# Designing a nanobody against a secondary thiamine-phosphate synthase enzyme

The starting design is a 124-residue nanobody (VHH) that sits across a helix and a neighboring loop of a secondary thiamine-phosphate synthase enzyme from unclassified Candidatus Bathyarchaeota. All structures and binding outcomes here are predictions, with no measurements behind them.

Target sequence: MNKAKGSPPPQGWGDGALRVHVEEFTVKTKGPFDAVNITGLVKAVVGRSGIRNGLVHVFSPHTTVAFALTEDEEGLREDIRDVLRRLVPPEGPYRHPLNAHSHIISMLLAPDRTIPLVEGRLALGTWQSLLLVEADTHGRDRRVVVQVMGE

Starting nanobody sequence: QVQLVESGGGLVQAGGSLRLSCAASGRTSSILEIGWFRQAPGKEREFVAAISWSGGSTYYADSVKGRFTISRDNAKNTVYLQMNSLKPEDTAVYYCAALMLPNPNNPNDWDYYWGQGTQVTVSS

The predicted pose of the binder on its target:
């Protein structure tokens, strides 16, 4: 194998088999630690994409938003809020003024998730939902970018 | 559960128009989005148009933009697909589909619920 570094793509690759579909929507949050279940909105994007196998990347281009893949249950939402407040206290001694905790929570939990797409379905467990978590001090309009990539 | 009934299909000459209807009943308060998909013989089912239940945002496949318009009548829980400038390539069975909020008894059952379909045939 002399010059075939990086062999030609597999047959079918590059023949239009790989598609990328991108949509954006806005989620209104009610206040600190509000958790909004966006699973249905993401599934609607997948359905419109016509892509059946691949990856779904969900990203919020904000420094104070996070995502959780967990059960959507009221008691658990409260437990998560309480744990996050203990882990990154809003009143902690921070150099960044006002909302350092919000930025740190976003950094720790991440403002993105990637979910497998298998035969037209998000590969979520029975009790697994995608929650957008408001980490900032007020409710806001939060942008969510959904990128579906696959065949 | 939700039930979807399509109507309005038929035979039309190229350049003509048809209006499809999708009447929703049952758990209509839990609808996130209603859309239209179509399947031509020997082809995979493809997305045509959708309308969100909240806010009324509309979505269209590139192949139908400018020719098809989706709308809804909230009072009748009915979604319409106005199809103008029809082409032989639009010939297909058209299906209405609803994406539902999860049922509390099945929290990850976020699948589409489908109607039985209505035939649209565009003759050249």

Numbering is sequential along each chain and follows no antibody scheme. On the target helix, R48 forms a salt bridge with the binder's E33 (CDR1) and lies against its F47 (framework) and Y59 (CDR2). Binder L32 (CDR1) covers target G40. From CDR3, L99 meets target K43 and A44, W110 spans T39, G40 and K43, and Y112 rests on G47.

CDR3 also holds the target loop. Binder P107 touches W127, binder N108 hydrogen-bonds to the backbone of G125, T126 and Q128, and binder D111 forms a salt bridge with R121.

## The helix face from T39 to R48

Trial 1 changes Y to F at position 59, L to R at position 99 and Y to S at position 112, and is predicted to bind far worse than the start. The variant has no reliable placement on the target. Arginine would bring positive charge beside target K43, and serine would remove the ring covering G47. Either could hurt, as could the lost hydroxyl near target R48. The start remains the current lead.

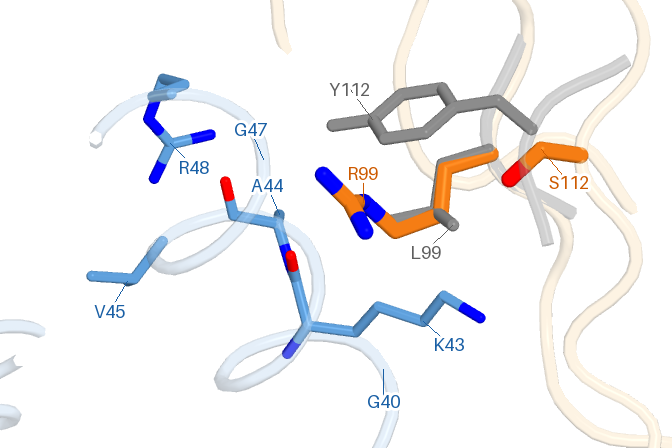
L to R at position 99 and Y to S at position 112, laid onto the earlier pose near target K43, A44 and G47, with old side chains gray, new ones orange and target residues blue. Here and below, any dashes link polar atoms that lie close in one sampled model; a bond that most other predictions lack is treated as absent in the text.

Trial 2 makes three CDR3 substitutions: P to N at position 104, N to R at position 106 and W to D at position 110. It comes out ahead in the prediction and becomes the current lead. Positions 104 and 106, previously without steady contacts, now graze target W127 and T126, respectively. D110 gives up the tryptophan's packing and only brushes target K43, while binder N108 gains a backbone hydrogen bond to R121 and packing against L124. An acid may suit the lysine's surroundings, or CDR3 may settle better as a whole; no single substitution can take the credit.

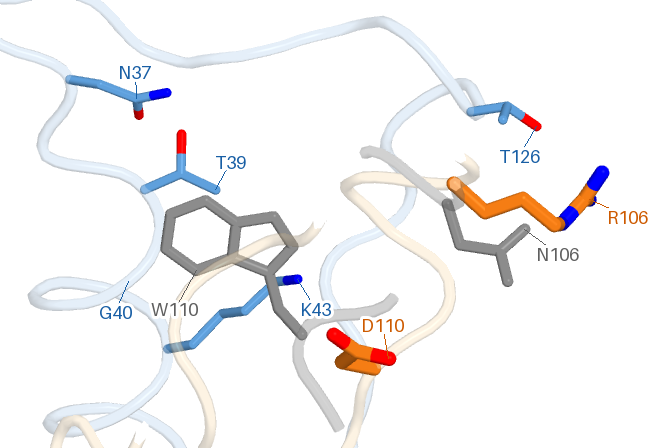
W to D at position 110 and N to R at position 106, with target T39, G40, K43 and T126.

In trial 3, Y to I at position 59 and D to N at position 111 are predicted to destabilize the complex. Isoleucine still touches target R48, but neutral N111 trades the salt bridge with target R121 for a hydrogen bond to K43. Binder P102 and P107 gain contacts, whereas L99 loses target K43 and N108 loses its bonds to target G125 and T126. A looser hold on the target loop is a plausible cost.

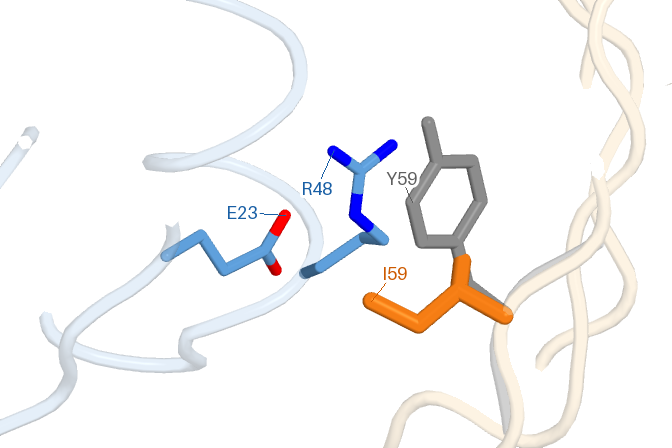
Y to I at position 59, with target E23 and R48.

Trial 4 changes L to F at position 32 and N to R at position 103. The pair is predicted to stabilize the complex and is carried forward in the current lead. Where leucine reaches only target G40, phenylalanine covers G40, L41 and A44. Glycine and alanine leave room for a broad ring to lie close to a helix, which makes F32 the likelier contributor, though it is not tested alone. Position 103 has no steady contact before or after, and binder N108 loses its bonds to target T126 and Q128.

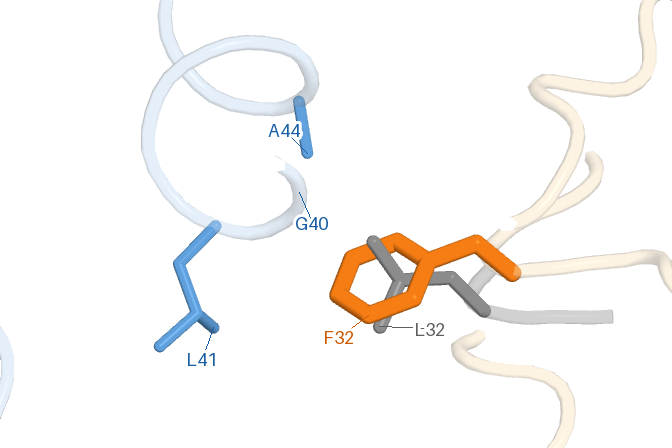
L to F at position 32, with target G40, L41 and A44.

## R48 and the loop from R121 to Q128

With Y to W at position 59 and R to F at position 106, trial 5 comes out far behind in the prediction. The larger ring at 59 still meets target R48. In the current lead, binder R106 lies against target W127, but F106 finds no steady partner, although binder P107 picks up T126. Arginine can pair favorably with an aromatic face, so losing that contact may be part of the cost.

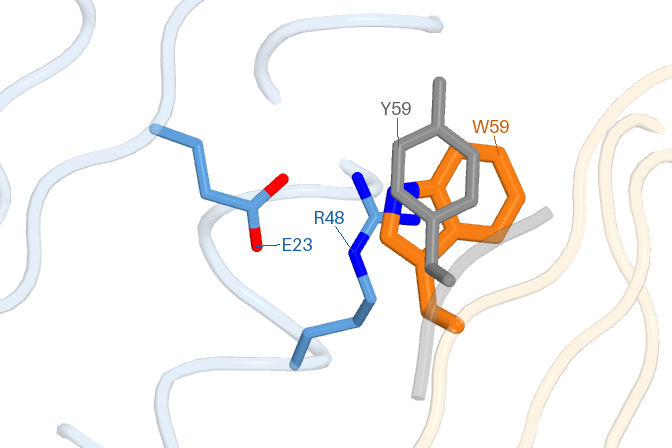
Y to W at position 59, with target E23 and R48.

Trial 6 combines Y to M at position 59, N to K at position 108 and D to Y at position 110, and is predicted to bind worse. M59 keeps contact with target R48. K108 rests on target G125 and T126 without the asparagine's hydrogen bonds to R121 and L124. Y110 covers target T39, G40 and K43 but lacks the backbone hydrogen bond that D110 makes to K43 in the current lead. Binder F32 also loses A44. The new packing apparently fails to repay these losses.

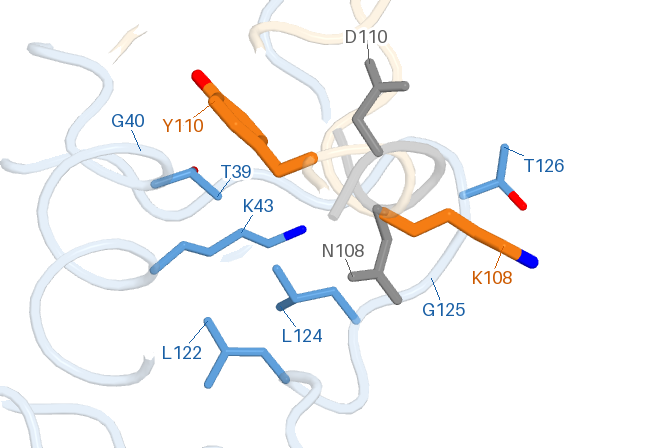
N to K at position 108 and D to Y at position 110, with target T39, G40, K43, L124, G125 and T126.

## The helix around K43, A44 and G47

Trial 7, L to S at position 99 with D to R at position 110, is predicted to destabilize the complex greatly. No dependable pose emerges. Serine probably cannot replace leucine's nonpolar contact with target A44 and the K43 side chain, and arginine reverses the charge next to that same lysine.

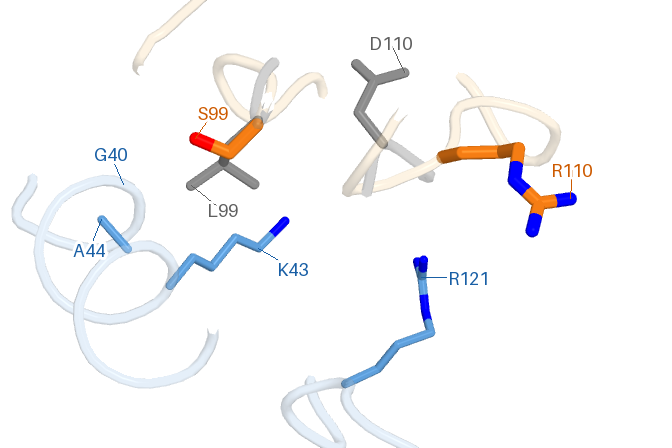
L to S at position 99 and D to R at position 110, laid onto the earlier pose near target K43, A44 and R121.

Trial 8 changes E to D at position 33 and Y to E at position 112, and is predicted to bind far worse. Its placement is uncertain, so only the old contacts offer clues. The acid paired with target R48 becomes shorter, and the ring over G47 gives way to a charged group that is probably a poor cover for glycine.

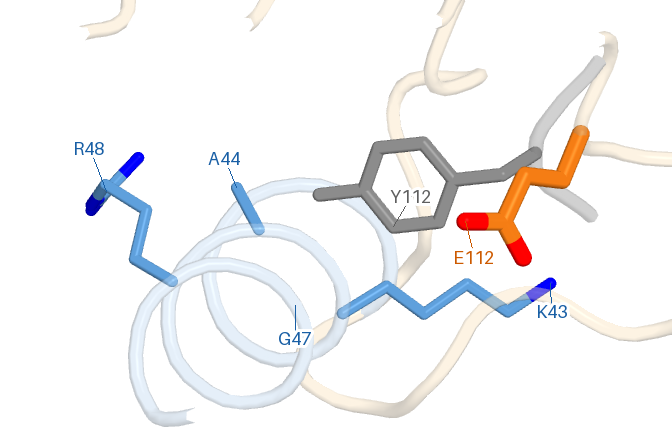
Y to E at position 112, laid onto the earlier pose near target G47 and R48.

F to N at position 32, L to I at position 99 and N to R at position 108 put trial 9 far behind in the prediction. The nanobody finds no convincing position. The substitutions remove the ring over target G40, L41 and A44, alter the branching beside K43, and put a long cation near R121, so the fault could lie at the helix, the loop or both.

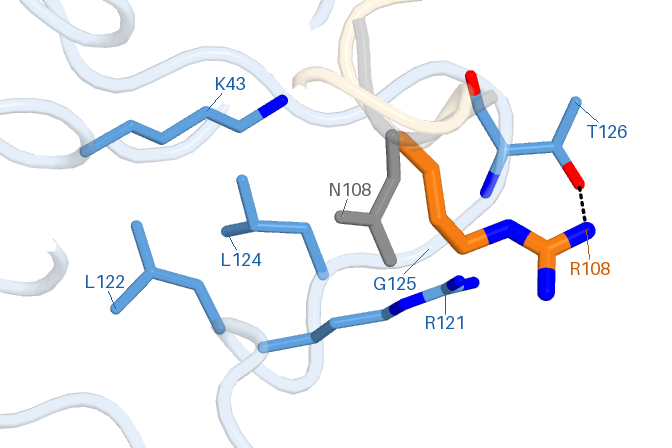
N to R at position 108, with target R121, L124, G125 and T126.

Trial 10 changes Y to S at position 59, L to T at position 99 and N to G at position 108. It is predicted to bind far worse, with no trustworthy pose. All three side chains shrink, presumably reducing packing against target R48, K43, A44 and L124. Glycine may also make CDR3 more flexible.

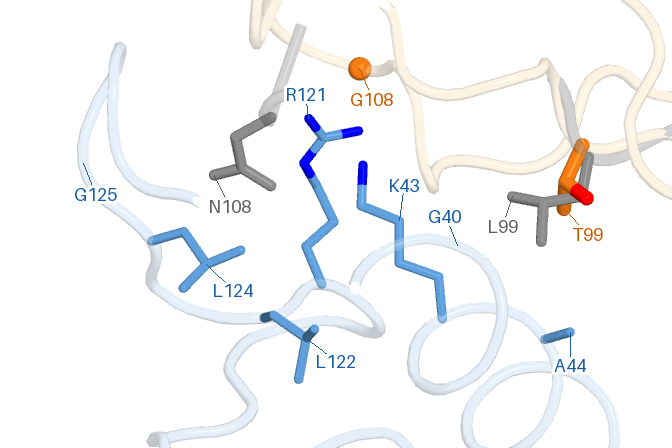
N to G at position 108 and L to T at position 99, laid onto the earlier pose near target K43, A44, R121 and L124.

In trial 11, F to Q at position 32 and L to I at position 99 are predicted to destabilize the complex severely. The pose is again unresolved, this time with binder N108 intact. Both original residues touch target A44, suggesting that this nonpolar patch matters, although the effects of glutamine's polarity and isoleucine's shape cannot be separated.

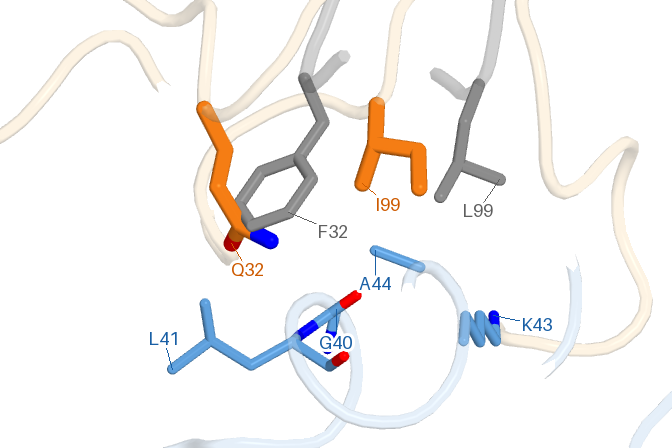
F to Q at position 32 and L to I at position 99, with target G40, L41, K43 and A44.

## The CDR3 rim and neighboring helix contacts

Trial 12 pairs Y to E at position 59 with N to Y at position 104 and comes out far behind in the prediction. An acid might seem a natural partner for target R48, but no reliable complex forms in the model. Binder N104 has no steady contact to lose, so the missing ring at 59 is a likely cause, though added bulk at 104 could also disturb CDR3.

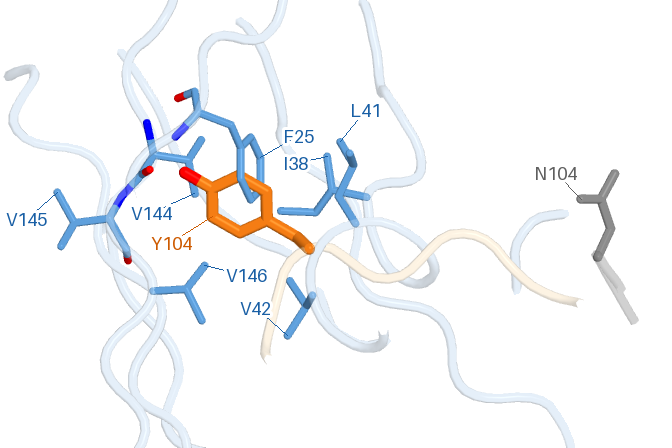
N to Y at position 104, laid onto the earlier pose with target F25, I38, L41 and V42.

Trial 13 changes F to L at position 32, P to V at position 102 and D to W at position 110, and is predicted to bind far worse. L32 keeps target G40 and L41 but loses A44. W110 leans on target K43 in place of the backbone hydrogen bond, and V102 grazes target N37 where proline has no steady contact. The nanobody shifts, and its framework F37 leaves target G47. Two substitutions restore starting residues, which fits a role for F32 and D110 without isolating either.

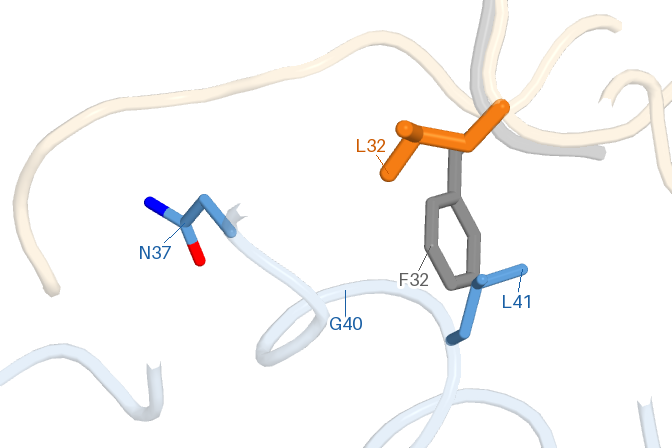
F to L at position 32, with the old binder laid onto the new pose near target N37, G40 and L41.

Trial 14, D to H at position 109 with Y to P at position 112, is predicted to destabilize the complex greatly. No clear pose results. Histidine removes a negative charge in light contact with target R121, while proline removes the ring over target G47 and may distort the CDR3 backbone.

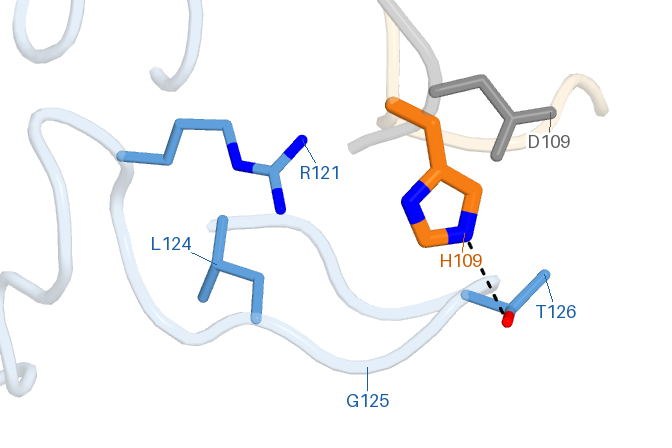
D to H at position 109, with target R121, L124, G125 and T126.

With E to D at position 33 and P to L at position 102, trial 15 comes out far behind in the prediction. D33 keeps the salt bridge with target R48, and position 102 has no steady contact in either form. The contacts do not explain this result.

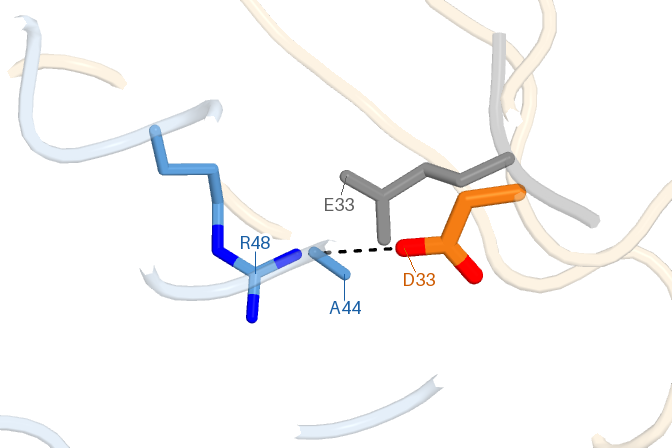
E to D at position 33, with target A44 and R48.

Trial 16 changes Y to V at position 59, P to R at position 107 and Y to F at position 112, and is predicted to bind worse. V59 and F112 still meet target R48 and G47, respectively. R107 keeps target W127 but loses proline's contact with Q128 and its backbone hydrogen bond to K43. The pose moves, and binder F32 loses A44. Proline's rigidity may help CDR3 engage helix and loop together.

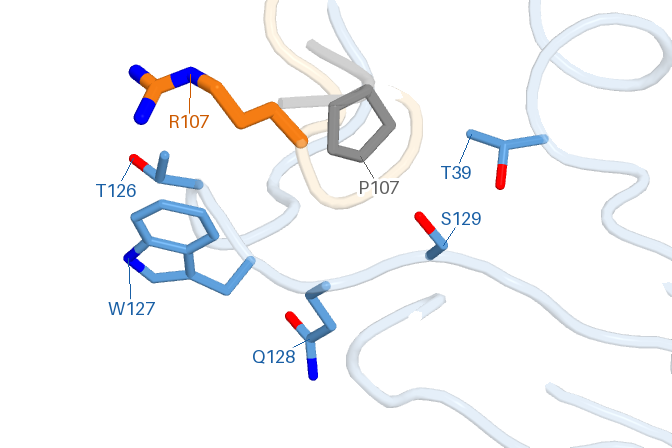
P to R at position 107, with target T126, W127 and Q128.

## The whole interface

The best design is that of trial 4, which is predicted to bind far better than the start and has a confidently modelled interface. It carries L to F at position 32, N to R at position 103, P to N at position 104, N to R at position 106 and W to D at position 110.

Final nanobody sequence: QVQLVESGGGLVQAGGSLRLSCAASGRTSSIFEIGWFRQAPGKEREFVAAISWSGGSTYYADSVKGRFTISRDNAKNTVYLQMNSLKPEDTAVYYCAALMLPRNNRPNDDDYYWGQGTQVTVSS

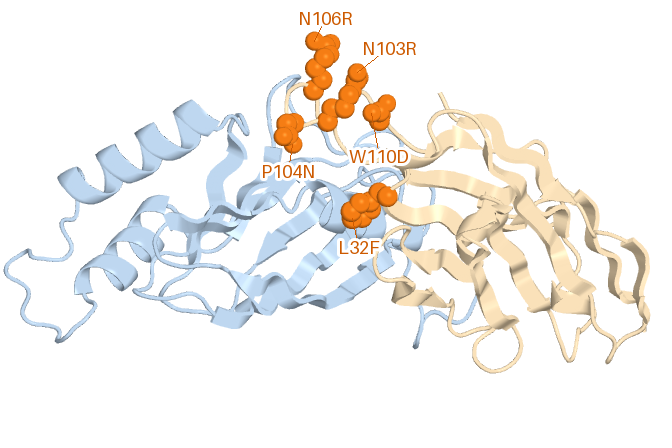
The final complex, with the target pale blue, the binder pale orange and side chains that differ from the start as orange spheres.

Every trial combines substitutions, so preferences at single positions are inferences. Along the target helix, the predictions favor broad nonpolar cover: the binder's F32 over G40, L41 and A44, its L99 against K43 and A44, and its aromatic residues at 37 and 112 over G47. At target R48, they favor glutamate at binder position 33 together with the rings of F47 and Y59.

At the target loop, they favor a CDR3 that lays N105, R106 and P107 against target W127, keeps a compact asparagine at 108 for hydrogen bonds with target R121 and L124, and places acids at 110 and 111 beside target K43 and R121.

The predictions disfavor variants with polar residues at binder position 32, nonaromatic ones at 112, positive charge at 107, 108 or 110, or any tested replacement of Y59 or L99. Added bulk is no safe route either: the favored design has a large ring at 32 but a small acid at 110.